Reshaping a minibinder against a DUF2147 protein

A tryptophan in a loop stood out in the binding site of the target, a DUF2147 domain-containing protein from Alphaproteobacteria. The second helix of a 66-residue minibinder lay against it, while the binder's first helix, connecting loop and long N-terminal loop covered neighbouring surfaces. All structures and binding outcomes here were computed, and none came from an experiment.

Target sequence: MTATARAAFMAMLLVAGARSAAADGALAGDVTGRWATPGVSAIVELSPCAAERSTLCGTIRWLWEAVDDKGRPRLDSRNADATLRSRPLLGLAILSGLKPRQAGGWEGRIYNPEDGQTYRATVSRHATDTLQIEGCVLFVCQKQVWWKASVLAEALR

Starting binder: MKKKFQLLDFGRERYSPKIRKALEKADKMLEEQAEKNKARKGLSPEVRAAIRELIKLKRELKKKNR

Each trial made several swaps in the current lead, the best binder up to that point.

The first trial was F5->W + E35->R. In the N-terminal loop, F5 lay against target Y119, V137 and Q142, while E35 in the first helix hydrogen-bonded to target H126. After these swaps, the binder was predicted to hold on about as tightly as the starting design, which remained the current lead. W5 added a hydrogen bond to target Y119, and R35 lost touch with the target. A gain may have offset a loss, or neither mattered much.

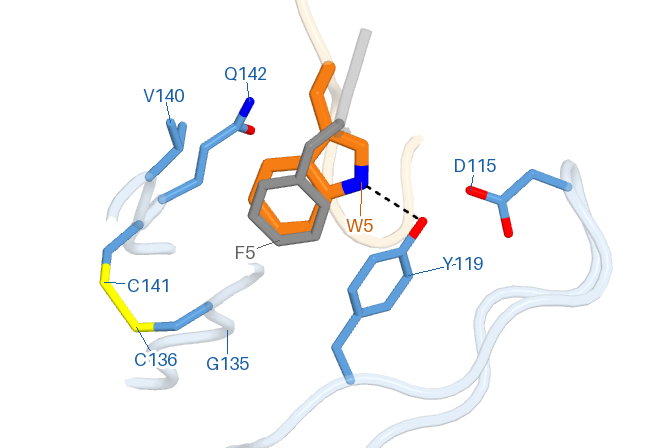
F5->W near target Y119 and Q142, with the old side chain gray, the new one orange and target residues blue. Here and below, any dashes link polar atoms that lie close in one sampled model; the discussion ignores those that don't recur across predictions.

Next came L30->A + K58->Y. L30 in the first helix touched target W147, and K58 in the second lay along the loop tryptophan, target W64, while hydrogen-bonding to the backbone of target G39 and V40. Engineered into the current lead, the pair greatly loosened predicted binding. No reliable bound arrangement emerged. Alanine offers less hydrophobic surface, and tyrosine cannot reproduce lysine's hydrogen bonding, so either could have been responsible.

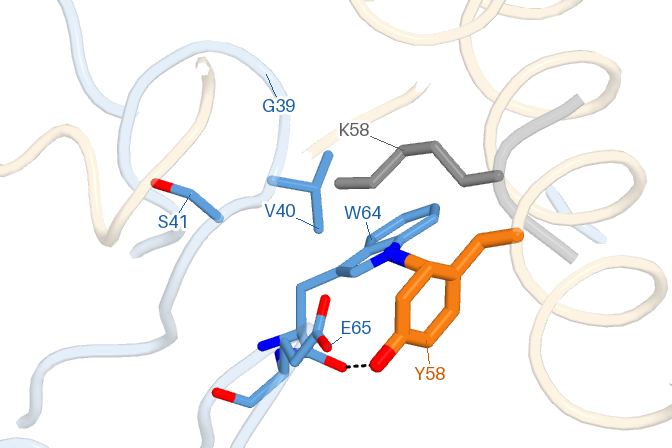
K58->Y beside target G39, V40 and W64.

In D9->G + L54->R, the loop residue D9 had sat near the like charge of target E114, and L54 in the second helix had covered target G39. The mutant was expected to bind far less avidly than the current lead. Its placement was uncertain. Any relief of repulsion may have been outweighed by a floppier loop or by burying arginine's charge.

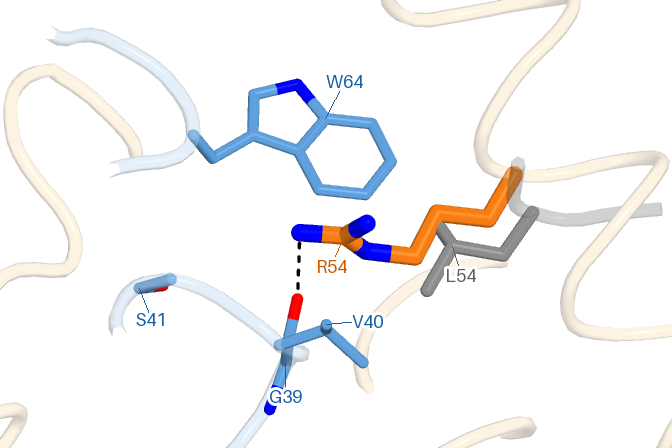
L54->R near target G39, V40 and W64.

D9->E + L43->Q lengthened the same acid and changed a connecting-loop leucine that rested on target W147 and V151. For this binder, the swaps severely hindered modelled binding. E9 only grazed target E114, Q43 kept target V151 but lost W147, and binder K38 and A39 gave up backbone bonds to target T128, although binder R40 gained one. A polar amide probably suited this hydrophobic patch poorly.

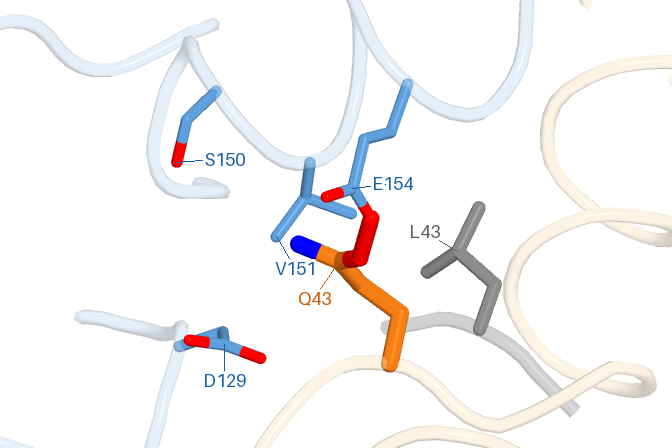
L43->Q near target D129 and V151, with the old binder overlaid on the new pose.

E31->D + K58->E shortened a first-helix residue touching target V145 and reversed the charge beside target G39 and V40. Afterwards, the binder was predicted to hold on far more loosely than the current lead. It could not be placed with confidence. Glutamate cannot donate hydrogen bonds to backbone carbonyls as lysine does, a plausible cause, though the shorter D31 may have contributed.

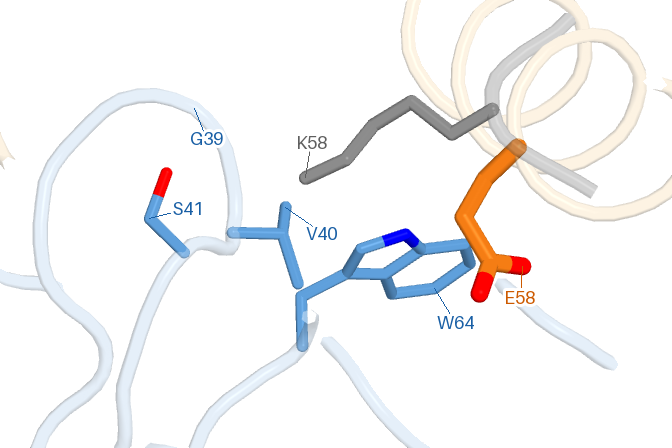
K58->E near target G39, V40 and W64, with the variant overlaid on the earlier pose.

In Q33->H + K41->R, the first-helix Q33 had brushed target W147, and K41 in the connecting loop had leaned on target T128. Built into the current lead, these swaps loosened computed binding. R41 kept its partner, H33 made no lasting contact, and binder A34 reached target W147. These small shifts did not explain the loss.

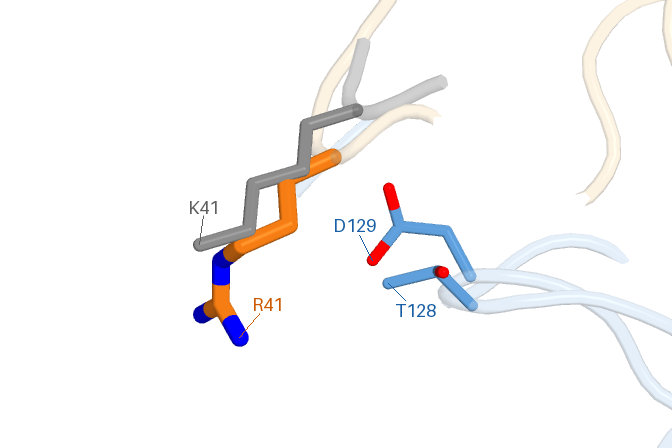
K41->R beside target T128 and D129.

Q6->K + L54->F changed a loop residue whose backbone bonded to target N112, along with the leucine over target G39. This mutant was expected to bind much as the current lead did, and was not kept. Both contacts survived, while binder R12 gained target P38 and binder K62 lost its packing against target W64. A backbone bond can tolerate different side chains, and phenylalanine presumably supplied the same nonpolar cover as leucine.

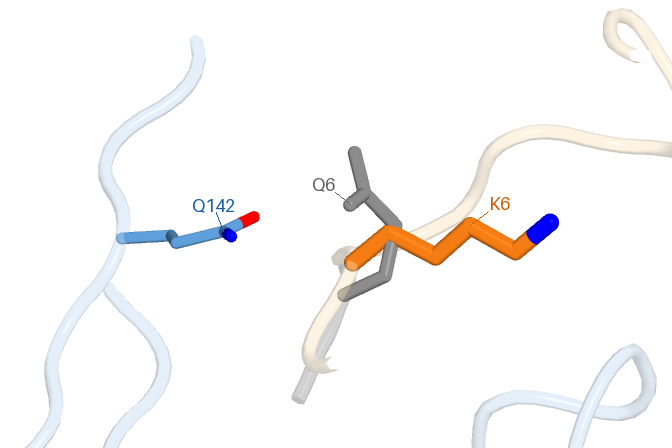
Q6->K near target Q142.

The next trial was A39->P + I51->R. In the connecting loop, the backbone of A39 bonded to target T128, while I51 in the second helix lightly touched target V40, L152 and L156. The combination badly hindered predicted binding. No trustworthy complex formed. Proline may have distorted the loop, or arginine may have fitted poorly among those nonpolar residues.

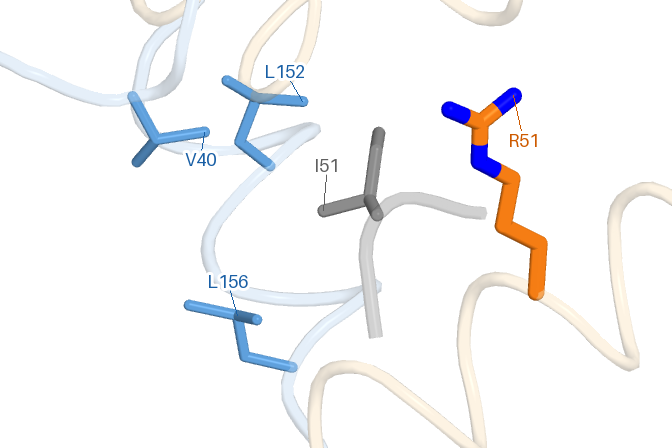
I51->R near target V40, L152 and L156, with the variant overlaid on the earlier pose.

R12->M + E35->S replaced a loop arginine at the edge of target P38 and the glutamate bonded to target H126. After these swaps, the modelled grip was about as tight as that of the current lead, which stayed in place. M12 found no stable partner, and S35 only skimmed target H126. As in the first trial, that hydrogen bond appeared dispensable.

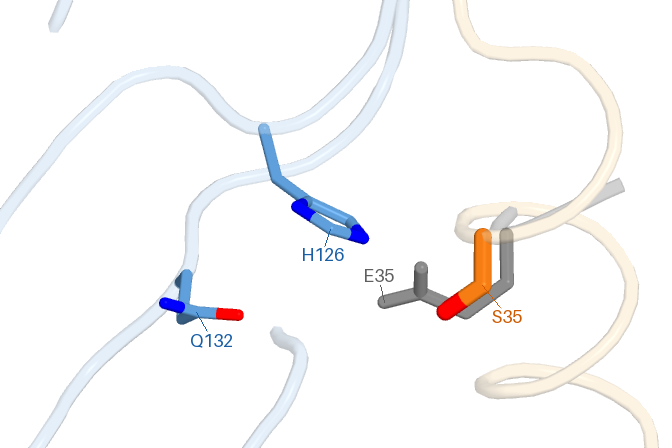
E35->S near target H126 and Q132.

In L7->Y + D9->Q + K58->F, the loop residue L7 had nestled against target I110 and Q142 to Q144, D9 had faced target E114, and K58 had bonded to target G39 and V40. Introduced together, the swaps sharply loosened predicted binding. The bound geometry was unresolved. Phenylalanine could not have kept lysine's side-chain hydrogen bonds, but the loop changes may also have hurt.

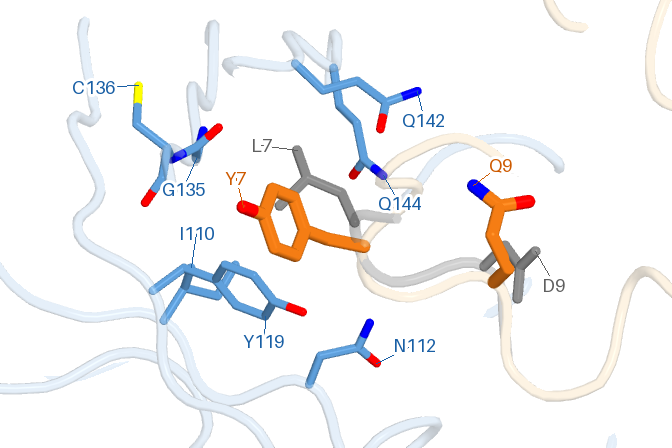
L7->Y + D9->Q near target I110, N112, Q142 and Q144.

L23->A + Q33->L + I51->T altered both helices. L23 had rested on target G39, Q33 had grazed target W147, and I51 had bordered target V40, L152 and L156. The mutant was expected to bind much less avidly than the current lead. It had no dependable position on the target. Trimming L23 and I51 may have weakened the interface or the packing between the helices.

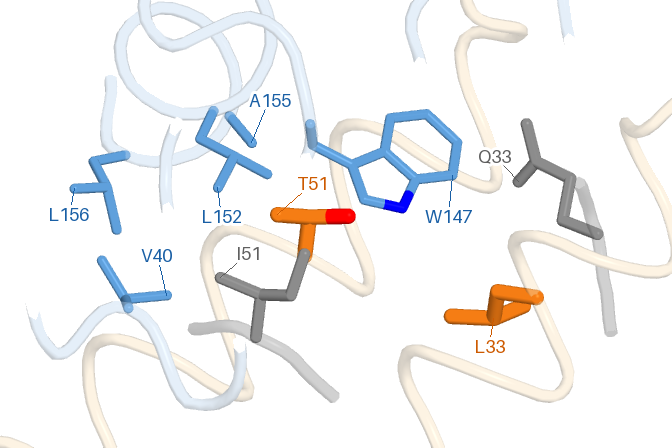
I51->T + Q33->L near target V40, W147 and L156, with the variant overlaid on the earlier pose.

F5->Y + I55->S changed the ring beside target Y119 and a second-helix isoleucine seated among target V40, W64 and L156. For this binder, the pair strongly hindered computed binding. Y5 kept only its backbone bond to target Q142, S55 scarcely reached target W64, and binder L54 and R59 lost their packing. Serine was probably too small and polar to seat the helix, though its effect was not isolated.

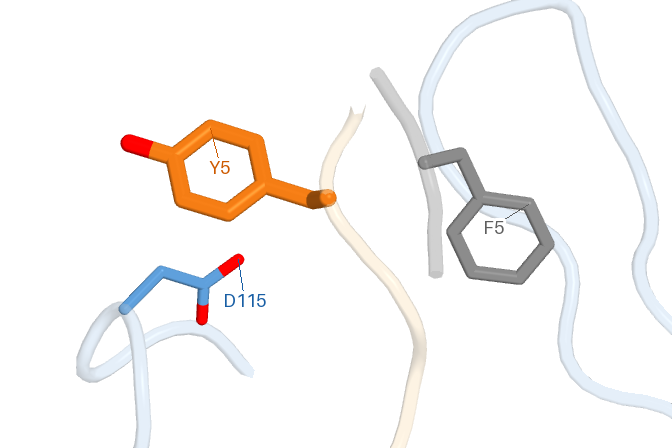
F5->Y near target D115, with the old binder overlaid on the new pose.

L61->W + K62->R lay near the end of the second helix, where L61 had no regular partner and K62 lay against target W64 and bonded to its backbone. After these swaps, the binder was predicted to hold on more tightly, and it became the current lead. R62 preserved lysine's contacts, and W61 brushed target E65. That glutamate traded a salt bridge with binder R14 for a hydrogen bond with binder Y15, and binder L43 reached target L152. The larger side chains may have settled this edge of the interface.

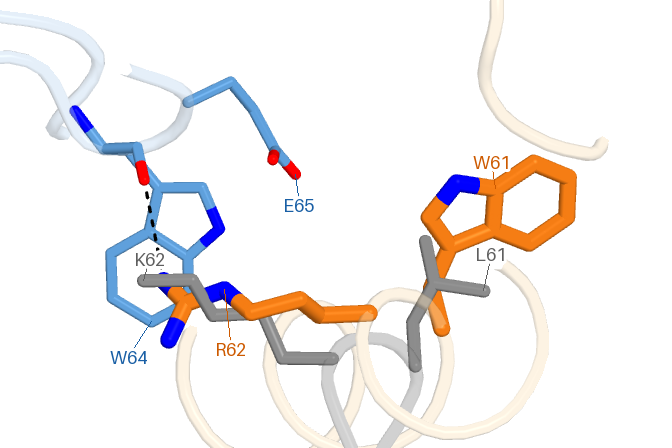
L61->W + K62->R beside target W64 and E65.

F5->K + G11->M followed in the N-terminal loop. F5 still lay against target Y119, V137 and Q142, while G11 made glancing contact with target R74 and E114. Engineered into the current lead, the swaps tightened predicted binding and were carried forward. K5 lay against target E114 and made a backbone bond to target N112, despite the nearby positive charge of target R78. M11 met target E65, and binder L7 gained target I94, N112 and W146 as binder L8 left target I94 and I110. The loop seemed to have found a different fit that did not need the ring.

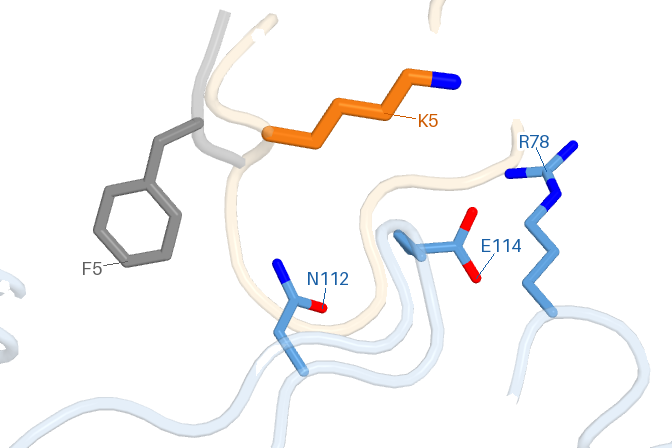
F5->K near target R78, N112 and E114, with the old binder overlaid on the new pose.

In Q6->R + K38->P + I55->V, Q6 had only skirted target N112 and its surroundings, K38 had touched target A127 and bonded through its backbone to target T128, and I55 had sat among target V40, W64 and L156. The mutant was expected to bind more avidly than the current lead, and replaced it. R6 made a backbone bond to target N112, binder P38 retained lysine's contacts, and V55 kept target W64 and L156. Binder K5 added backbone bonds to target D115 and Q142. Proline may have stiffened the connecting loop usefully, but no single swap could be credited.

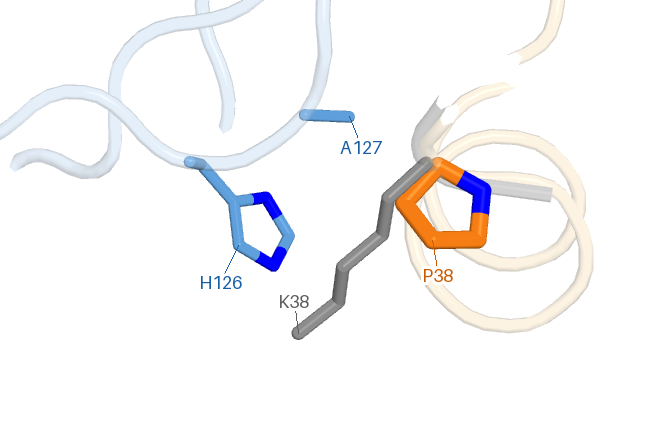
K38->P beside target H126 and A127.

Y15->F + L23->S changed a loop tyrosine lightly touching target W64 and E65, and the leucine on target G39. These swaps hindered modelled binding relative to the current lead. F15 leaned on target E65, but S23 hardly reached target G39. Binder K5 lost backbone bonds to target N112 and D115, and binder M11 left target E65. Losing either the hydroxyl or leucine's bulk may have shifted the loop.

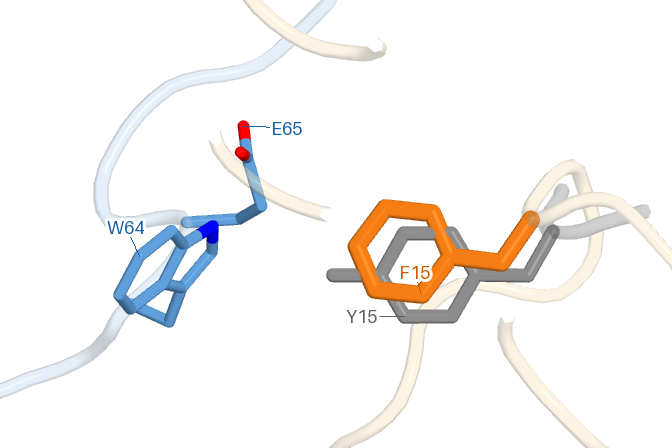
Y15->F near target W64 and E65.

In M11->Q + A39->F, M11 had spanned target E65 and R74, while A39 had only slight contact with target T128. Afterwards, the binder was predicted to hold on more loosely than the current lead. Q11 made no consistent contact, and F39 added none. Despite some gains nearby, binder K5 lost backbone bonds and binder R62 lost a salt bridge it had by then formed with target E65. Methionine's nonpolar chain may have steadied this region better than an amide could.

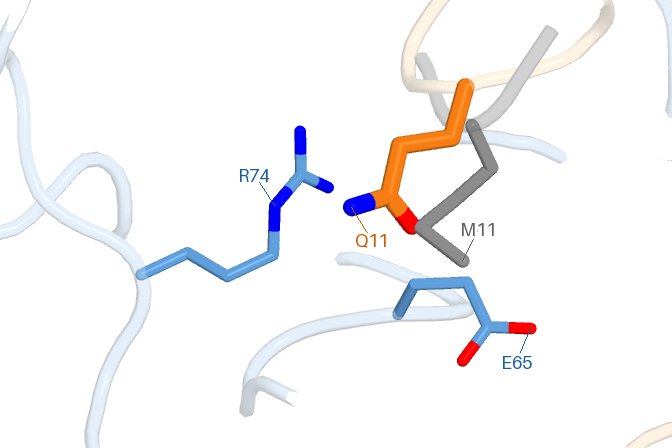
M11->Q near target E65 and R74.

F10->W + L23->N + P38->L altered a loop ring lodged among target L63, L89, P113 and E114, the leucine on target G39, and the proline beside target A127 and T128. Built into the current lead, the swaps greatly loosened computed binding. No convincing bound structure resulted. An oversized ring, a polar residue at position 23 or a less rigid connecting loop could each have contributed.

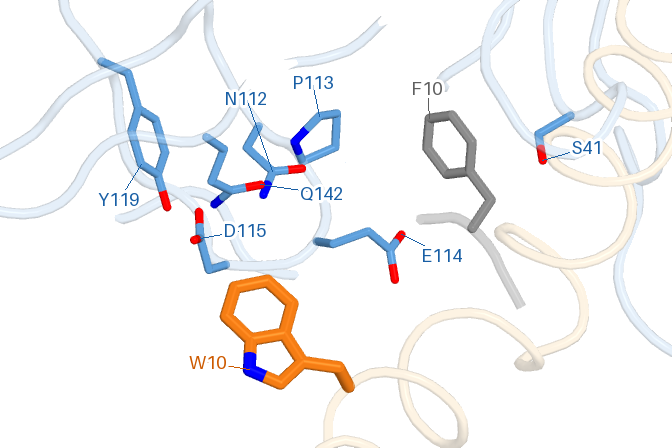
F10->W near target S41, P113 and E114, with the variant overlaid on the earlier pose.

The best design overall carried F5->K + Q6->R + G11->M + K38->P + I55->V + L61->W + K62->R. It was predicted to bind far better than the starting binder, with a confidently modelled interface.

Final binder: MKKKKRLLDFMRERYSPKIRKALEKADKMLEEQAEKNPARKGLSPEVRAAIRELVKLKREWRKKNR

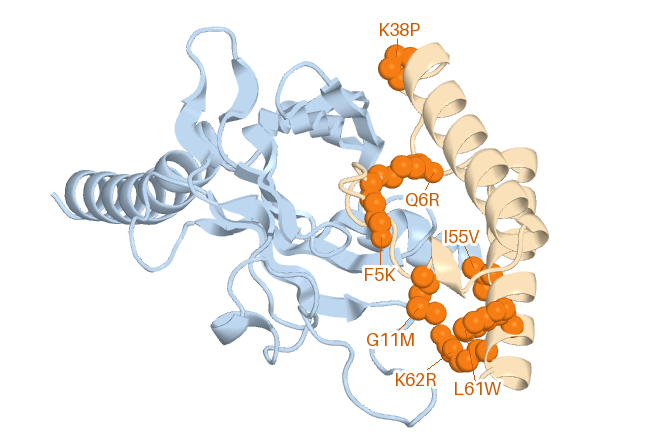
The final complex, with the target pale blue, the binder pale orange and side chains that differ from the start as orange spheres.

Because swaps always came in groups, the preferences of single positions remained inferences. In the binder's N-terminal loop, the predictions favored backbone bonds from positions 5 to 8 to target N112, D115, Q142 and Q144, supported by nonpolar L7, L8, F10 and M11. Position 5 did not need an aromatic ring. In the connecting loop, they favored proline at 38 with its backbone bonded to target T128.

They also favored hydrophobic binder residues at 23 and 54 over target G39, at 30 and 43 against target W147, and at 51 and 55 near target L156. Around target W64, they favored lysine at 58 to bond to the target backbone and arginine at 62, introduced alongside W61, to pair with target E65. Binder positions 12 and 35 appeared tolerant. The changes to avoid were replacing K58, disturbing the loop at D9 and F10, and putting very small, polar or charged side chains at the hydrophobic anchors.